Mutational analysis of a nanobody designed against an Aliarcobacter winged helix-turn-helix protein

The surface covered by the binder comprised helices and adjoining loops of a winged helix-turn-helix domain-containing protein from Aliarcobacter. It combined aromatic and aliphatic side chains with acidic residues and lysines. All structures and outcomes described here were predicted by computation, and none was measured experimentally.

Target sequence: MKSKRSKSQKAQIKEWLEDGLEIDFWKAVEYFKCRSLPQRVEELRKEGLKIKTKYEDGTRCATYYLEKEANAK

Starting nanobody (VHH) sequence: DVQLVESGGGLVQAGGSLGLSCAASGTISRANLMGWYRQAPGKQREMVATSTRSGVISYADSAKGRFTISRDNAKNTVYLQMNSLKPEDTAVYYCNYMQNTGYRGDVDYWGQGTQVTVSS

Predicted structure:
Amino acid sequence: MKSKRSKSQKAQIKEWLEDGLEIDFWKAVEYFKCRSLPQRVEELRKEGLKIKTKYEDGTRCATYYLEKEANAK
Amino acid sequence: DVQLVESGGGLVQAGGSLGLSCAASGTISRANLMGWYRQAPGKQREMVATSTRSGVISYADSAKGRFTISRDNAKNTVYLQMNSLKPEDTAVYYCNYMQNTGYRGDVDYWGQGTQVTVSS
């Protein structure tokens, strides 16, 4: 039974990003036990979130964050 | 800079309860994660509970069902209510404040720690 009123991993990651925080695979696993971060990000992109991807030099781990709106100050 | 002031902790019998509090002051980023970690003698420091400003909460498996994290954003304060305490919960509990959570951009601040001792 999954509908226990707890937020889904997607919802938690969405709110994390909306709080201005960035997330990578290790944080998704540590805080949300999520091993499918790219899939959650793709779902959120389809919902209209402007999520960008960056890679730190020397790492193969993607970091995701929200793009600030161009018309927002 | 961020300063953390912890309070709470102490000695309690197994089955008892304690509340911890941690107030952050200074230059507070809107994008932050606050929470509690603990370290028992001879063990690595481990996450207990964390919360974002909007209430995205994470718990360690050992804390689920017994501990509750909450925040008062107006006071930049995080609380940990610990119920049904066990001797295994004995540790130094540290408040943590994290901002700029990108891979190499993390900025962590730690409290001095408060001892929690649960007697059998």
């Amino acid at each position: 039974m999954k509908s226990k009123r707890s937020k889904s991993q997607k919802a938690q990651i969405k709110e994390w990003l909306e709080d201005g925080l960035e997330i990578d695979f290790w944080k998704a696993v540590e805080y949300f036990k999520c091993r499918s971060l790219p899939q959650r990000v793709e779902e959120l992109r389809k919902e209209g979130l402007k999520i960008k991807t960056k890679y730190e030099d020397g790492t193969r781990c993607a970091t995701y964050y929200l793009e600030k709106e161009a018309n927002a100050k | 800079d961020v300063q953390l002031v912890e309070s709470g902790g102490g000695l309690v019998q197994a089955g008892g309860s304690l509340g911890l509090s941690c107030a952050a002051s200074g230059t507070i980023s809107r994008a932050n994660l606050m929470g509690w970690y603990r370290q028992a003698p001879g063990k690595q420091r481990e996450m207990v509970a964390t919360s974002t400003r909007s209430g995205v909460i994470s718990y360690a498996d050992s804390a689920k069902g017994r501990f509750t994290i909450s925040r008062d954003n107006a006071k930049n304060t995080v609380y940990l209510q610990m119920n049904s305490l066990k001797p295994e919960d004995t540790a130094v509990y540290y408040c943590n404040y994290m901002q700029n959570t990108g891979y190499r951009g993390d900025v962590d601040y730690w409290g001095q720690g408060t001892q929690v001792t649960v007697s059998s």

Numbering is sequential along each chain and follows no antibody convention. Mutations always refer to the binder, and residues of the other chain are marked as the target's. Each design was made from the running best, initially the starting nanobody, and compared with it.

1. T50R+T101K altered a CDR2 threonine resting against target Y31 and a CDR3 threonine grazing target E22. With these mutations applied, predicted binding was greatly reduced. R50 still met the tyrosine, but K101 found no lasting partner. Binder Y37 and G102 lost their hydrogen bonds to target Y31 and E22, and binder D61 lost its salt bridge to target K33. The long arginine may have crowded its surroundings.

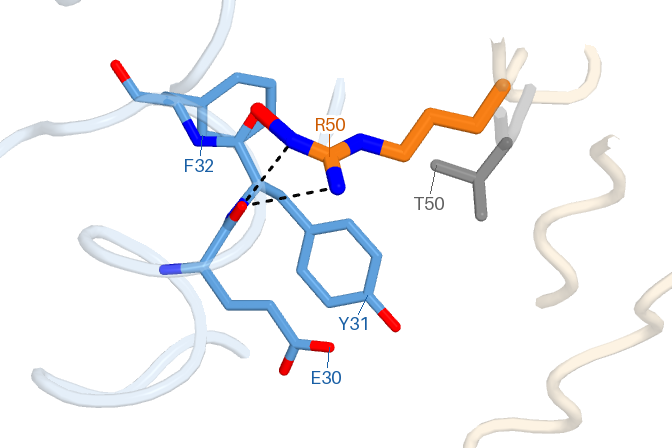
T50R beside target E30, Y31 and F32, with the old side chain in gray, the new one in orange and target residues in blue. Each close-up shows one of several predicted models, with close polar atoms joined by dashes; a bond that most other predictions lack is treated as absent in the text.

2. T50Y+S58L replaced two CDR2 residues lying against target Y31, of which S58 also hydrogen-bonded to its backbone. The direction of predicted binding was sharply downward. No reliable binding arrangement emerged. Both replacements were bulkier and leucine lacks a hydroxyl, so crowding and a lost hydrogen bond were plausible causes.

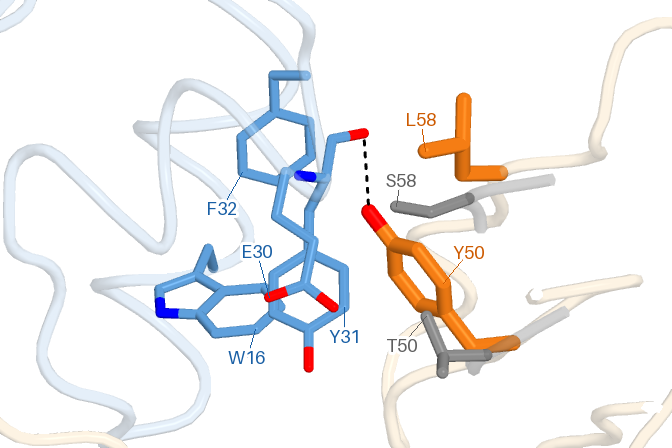
T50Y+S58L near target W16, E30, Y31 and F32.

3. T52M+R53N changed adjacent CDR2 residues. T52 had contacted target W16, D19 and L21 and hydrogen-bonded to the aspartate, which R53 only brushed. The computed verdict was strongly unfavorable, and the binder could not be placed with confidence. Methionine could not have supplied the threonine's hydroxyl bond, while asparagine removed a positive charge near an acidic surface.

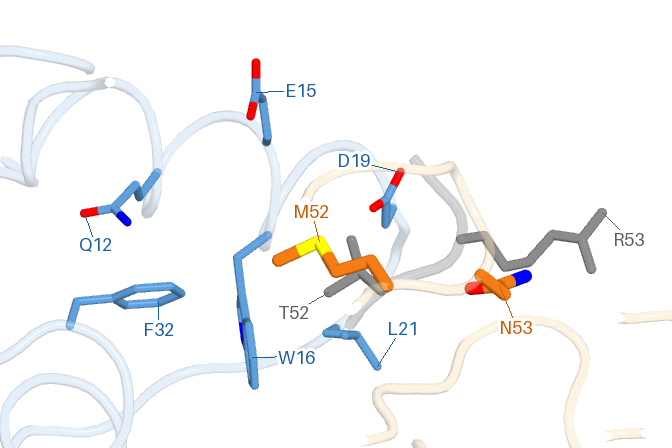
T52M+R53N near target W16, D19 and L21.

4. R30D+N32F+S54R+D106G spanned all three CDRs. R30 and N32 had lightly touched target D19 and L21, respectively, S54 had hydrogen-bonded to target D19, and D106 had formed a salt bridge with target K27. Binding was predicted to weaken. In a different pose, F32 lay against target E15, W16, L21 and F32, and R54 formed salt bridges with target E15, E18 and D19. D30 had no stable contact and G106 merely grazed target Y31. The new interactions apparently did not compensate for those surrendered.

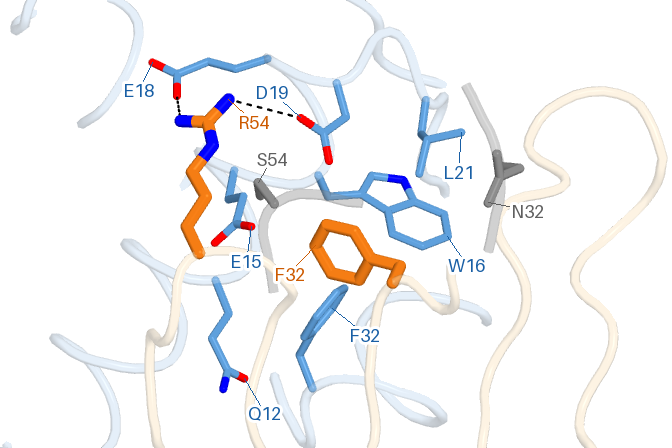
N32F+S54R near target E15, W16, E18, D19, L21 and F32.

5. T101V+G102V altered CDR3, where T101 had grazed target E22 and the G102 backbone had hydrogen-bonded to it. The modelled trend in binding was upward, and this design became the running best. V101 made no persistent contact and V102 only skimmed target E22, although framework Y37 gained a hydrogen bond to target E30. The valines' own contacts did not explain the gain, which may have reflected a less flexible loop.

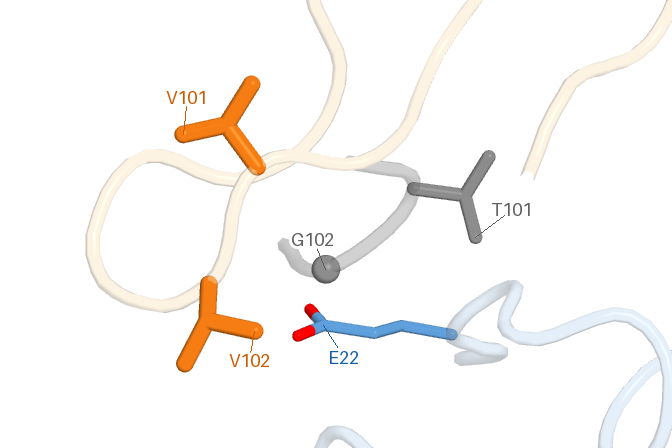
T101V+G102V near target E22, with the old binder laid onto the new pose.

6. T50P+S54I replaced the CDR2 residues that lay against target Y31 and hydrogen-bonded to target D19, respectively. The predicted effect was highly unfavorable. P50 kept its contact, and I54 lay among target E15, E18 and D19, poor company for a hydrocarbon side chain. The pose shifted, and despite new contacts elsewhere, binder T52 also lost its hydrogen bond to target D19. Losing the hydroxyl bonds to this aspartate probably contributed.

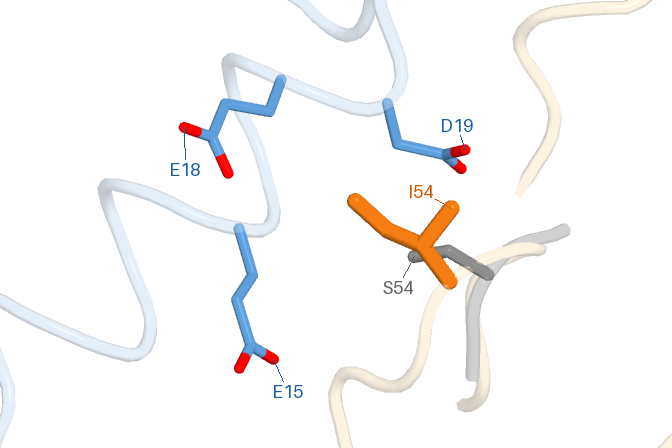
S54I beside target E15, E18 and D19.

7. L33T+T52S+R53S+N100A shortened residues in every CDR. L33 had rested on target W16 and Y31, and T52 on target W16, D19 and L21. R53 had brushed target D19, to which T52 was hydrogen-bonded, and N100 had bonded to target E22. With these mutations, expected binding fell steeply, and no dependable pose was obtained. Reduced nonpolar coverage of the aromatic patch was one likely cause.

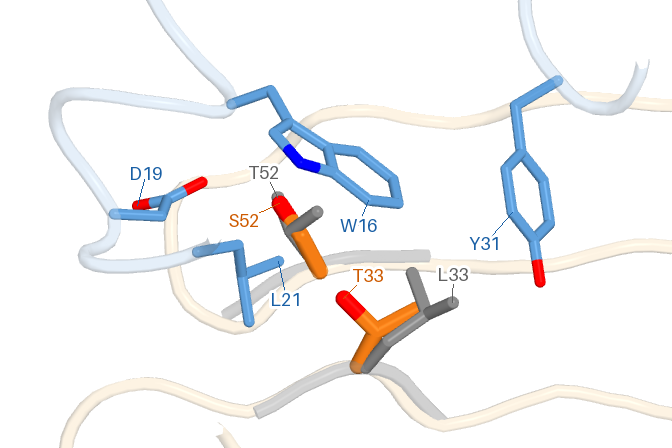
L33T+T52S near target W16, D19, L21 and Y31, with the variant laid onto the earlier design's pose.

8. Y59F+N100V changed a CDR2 tyrosine at the margin of target K33 and the CDR3 asparagine hydrogen-bonded to target E22. Predicted binding moved in neither direction appreciably, and the running best was retained. The F59 backbone bonded to target K33, binder K64 no longer lay close to that like charge, and V100 nestled against target L21 and E22. These changes may have offset the lost asparagine bond.

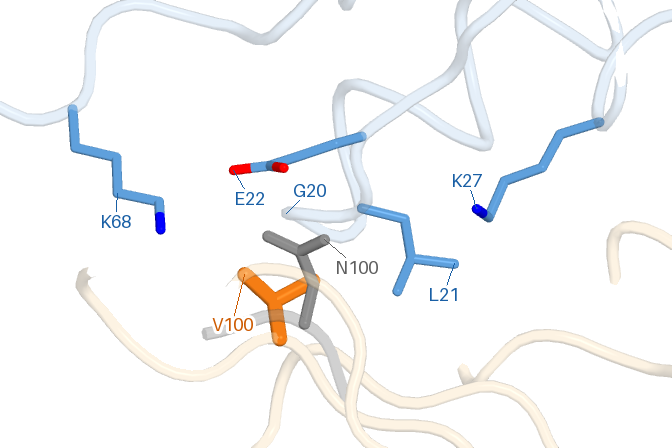
N100V near target G20, L21, E22, K27 and K68.

9. R30P+R53T removed arginines from CDR1 and CDR2, both in marginal contact with target D19. The computed assessment was unfavorable. P30 made no sustained contact and T53 remained peripheral, while binder A31 and N100 ceased to lie against target G20 and E22, respectively. Proline may have distorted CDR1, or the arginines may have offered longer-range attraction to the acidic surface.

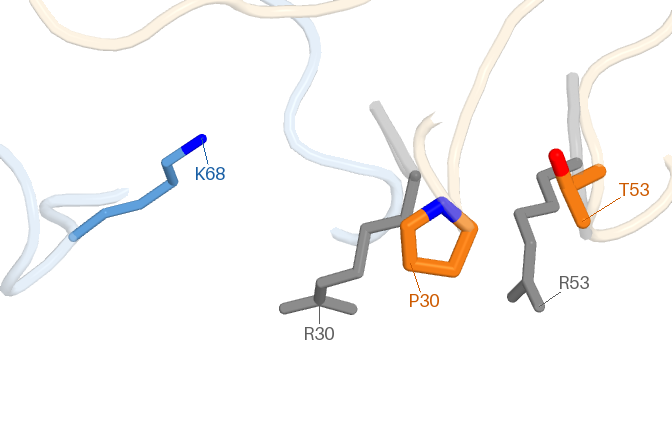
R30P+R53T, shown with target K68.

10. S54D+Y103W replaced the CDR2 serine bonded to target D19 and a CDR3 tyrosine that by then only grazed target K54. Binding was predicted to be much reduced, and the complex had no trustworthy arrangement. Placing a carboxylate beside target D19 probably exchanged a hydrogen bond for repulsion, although a cost from the tryptophan could not be excluded.

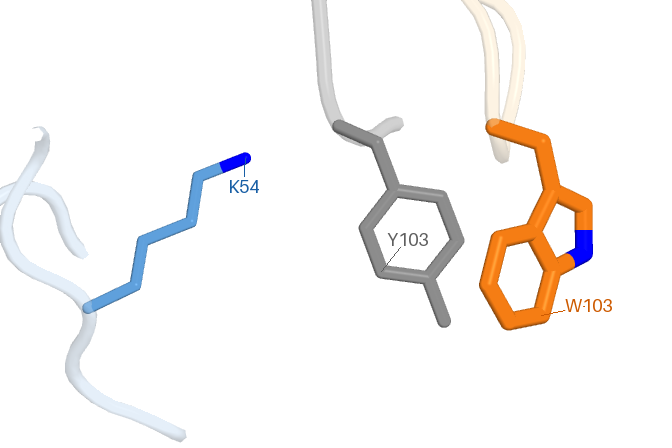
Y103W near target K54, with the variant laid onto the earlier design's pose.

11. R30K+I57T altered CDR1 and CDR2 residues that lightly touched target D19 and Q12, respectively. The predicted direction was downward. Both replacements kept the same faint contacts, which left the decline unexplained. Preserving the positive charge at binder position 30 was not sufficient in this combination.

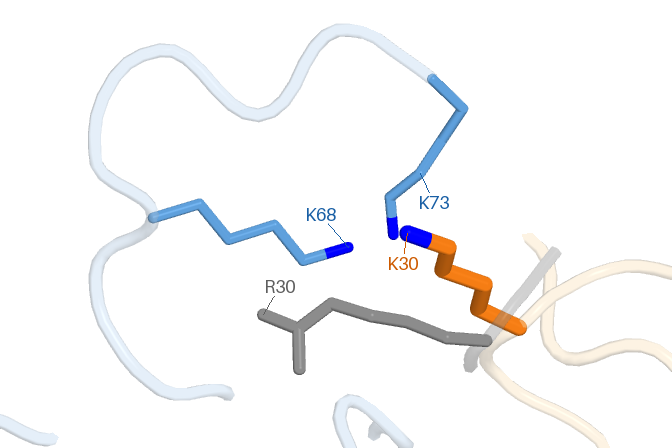
R30K near target K68 and K73.

12. L33G+S58A trimmed the CDR1 leucine covering target W16 and Y31 and the CDR2 serine bonded to the backbone of target Y31. The modelled outcome was markedly unfavorable. G33 only brushed target L21, and A58 kept its contact without the hydrogen bond. Framework M47 gained contacts with target E30 and Y31, but binder Y37 lost its bond to that glutamate. Removing the leucine probably left the aromatic rings poorly covered.

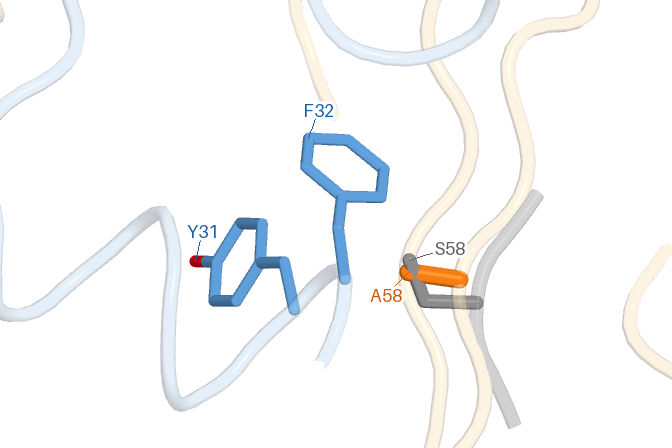
S58A beside target Y31 and F32.

13. S54T+V56L enlarged two CDR2 residues, the serine bonded to target D19 and a valine lying against target E15 and F32. With these mutations, predicted binding was enhanced, and the design became the running best. T54 preserved the hydrogen bond, while L56 reached target Q12 and W16 as well as the valine's partners. In CDR3, M98 gained contact with target L21, and D106 with target L21 and E22. The leucine plausibly filled the space beside the aromatic rings more completely.

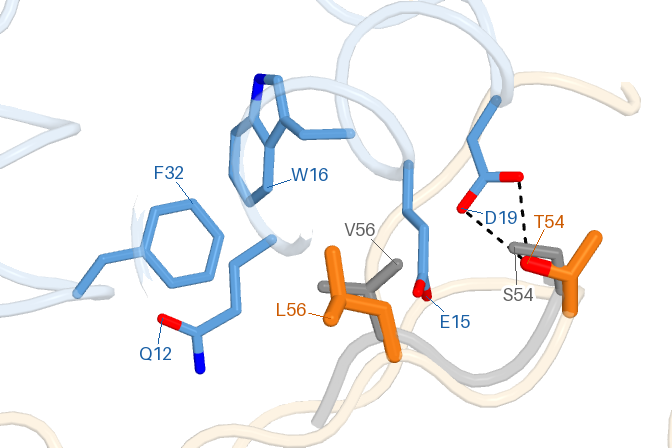
S54T+V56L near target Q12, E15, W16, D19 and F32.

14. A31R+T54S+Y103P+V107I changed a CDR1 alanine touching target G20, reverted the threonine bonded to target D19, and replaced two CDR3 residues that lacked stable contacts. Computed binding moved upward, giving a new running best. R31 lay against target G20 and K68, and binder V102 also reached that lysine. S54 kept the hydrogen bond, P103 skimmed target K54, and I107 made no lasting contact. Wider coverage around target K68 or a stiffer CDR3 may have helped, and the threonine appeared dispensable.

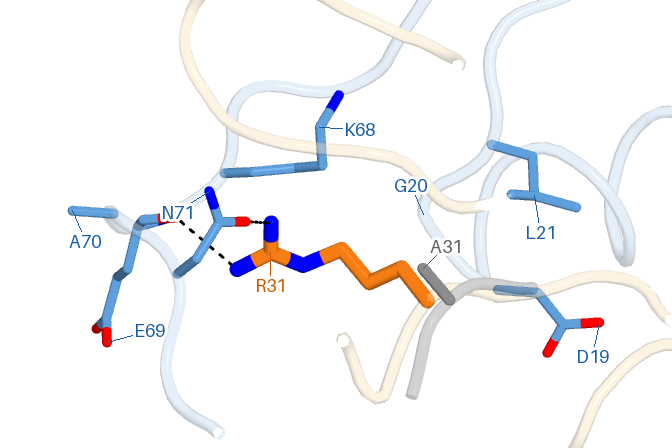
A31R near target D19, G20, L21 and K68.

15. T50S+M98F altered the CDR2 threonine against target Y31 and a CDR3 methionine spanning target W16, L21 and K27. The prediction was strongly unfavorable. S50 still met the tyrosine, but F98 retained only target L21. A rigid ring may have been unable to follow the surface that the flexible methionine had occupied, although the serine may also have contributed.

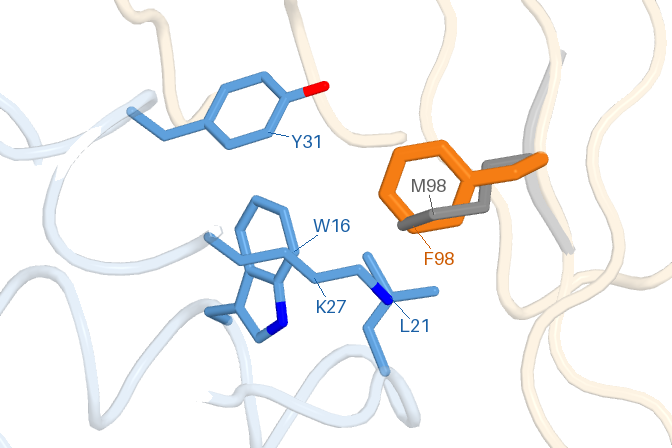
M98F near target W16, L21, K27 and Y31.

16. R31E+N100T+G105L+D106N changed CDR1 and CDR3. R31 had contacted target G20 and K68, N100 target E22 and K68, and G105 had grazed target E22 and K54. D106 had bonded to the backbone of target E22 and paired with target K27. Expected binding was greatly reduced. E31 kept only target G20, T100 touched target E22 without the former hydrogen bond, L105 was disengaged, and N106 only brushed its former partners. Losing the salt bridge and the contacts with target K68 probably outweighed any relief of repulsion between binder D106 and target E22.

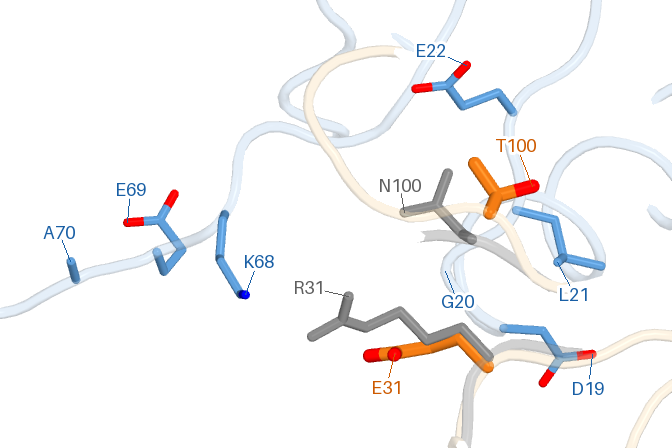
R31E+N100T near target G20, E22 and K68.

17. S58P+G105D replaced the CDR2 serine bonded to the backbone of target Y31 and the CDR3 glycine near target E22 and K54. Predicted binding turned steeply downward. P58 lay against target Y31 and F32 without a hydrogen bond, and D105 found no stable partner. The pose shifted, bringing binder P103 onto target D24 and T63 but breaking the bond from binder Y37 to target Y31. Either mutation may also have disturbed the backbone.

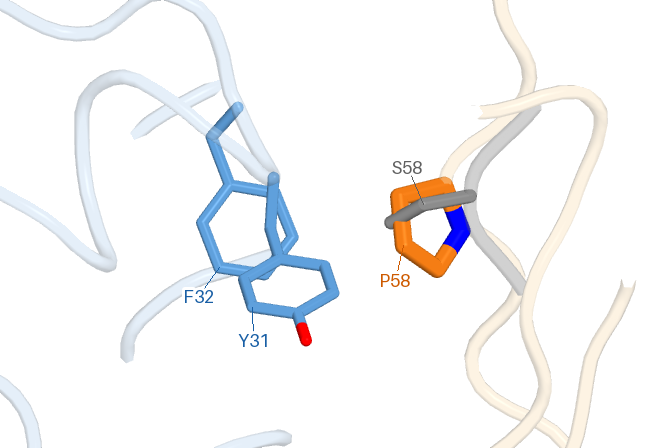
S58P beside target Y31 and F32.

18. T52S+P103E altered the CDR2 threonine that lay against and hydrogen-bonded to target D19, and the CDR3 proline skimming target K54. The computed effect was unfavorable. S52 preserved the bond but not the close packing, E103 formed no lasting contact, and binder M98 lost touch with target K27. The threonine's methyl group or the proline's rigidity may therefore have mattered.

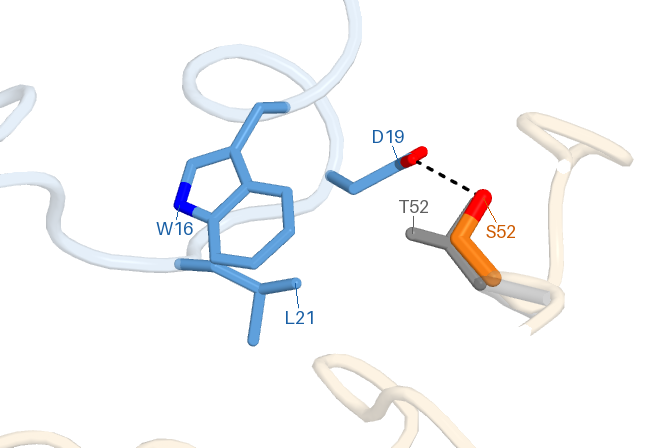
T52S near target W16, D19 and L21.

Design 14 was the best overall, carrying A31R+V56L+T101V+G102V+Y103P+V107I relative to the start. It was predicted to bind far better than the starting nanobody, with a confidently modelled interface.

Final sequence: DVQLVESGGGLVQAGGSLGLSCAASGTISRRNLMGWYRQAPGKQREMVATSTRSGLISYADSAKGRFTISRDNAKNTVYLQMNSLKPEDTAVYYCNYMQNVVPRGDIDYWGQGTQVTVSS

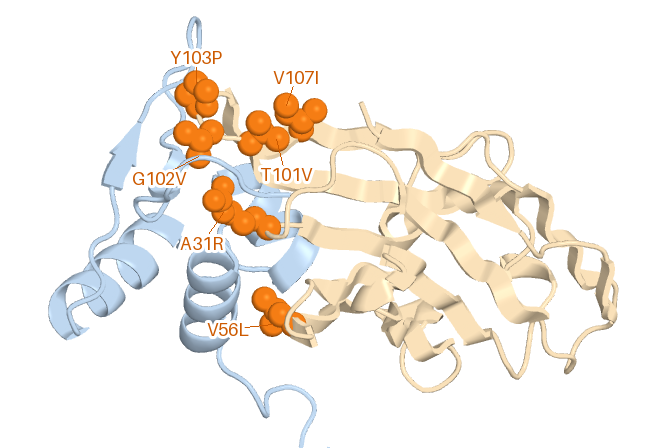
The final complex, with the target in pale blue, the binder in pale orange and side chains differing from the start as orange spheres.

Because mutations were always combined, preferences at single positions remained inferences. The predictions favored aliphatic, adaptable side chains over the target's hydrophobic patch: binder L33 against target W16 and Y31, L56 against target W16 and F32, and M98 against target W16 and L21. Around this patch, they favored small hydroxyl-bearing residues, with binder T52 and serine or threonine at position 54 bonding to target D19, and binder T50 and S58 meeting target Y31. Framework Y37 bonded to target E30 and Y31, binder D61 and D106 paired with target K33 and K27, and binder R31, N100 and V102 extended coverage to target K68.

The predictions disfavored designs that shortened binder L33, placed a ring at position 98, removed the charge of D106, or put an acidic, long basic or purely nonpolar residue at position 54. Every design that replaced binder T50, T52, S58 or G105 also fared worse, as did those replacing the peripheral R30 or R53. The most room for change appeared at binder positions 100 to 103, where the predictions accommodated valines and a proline.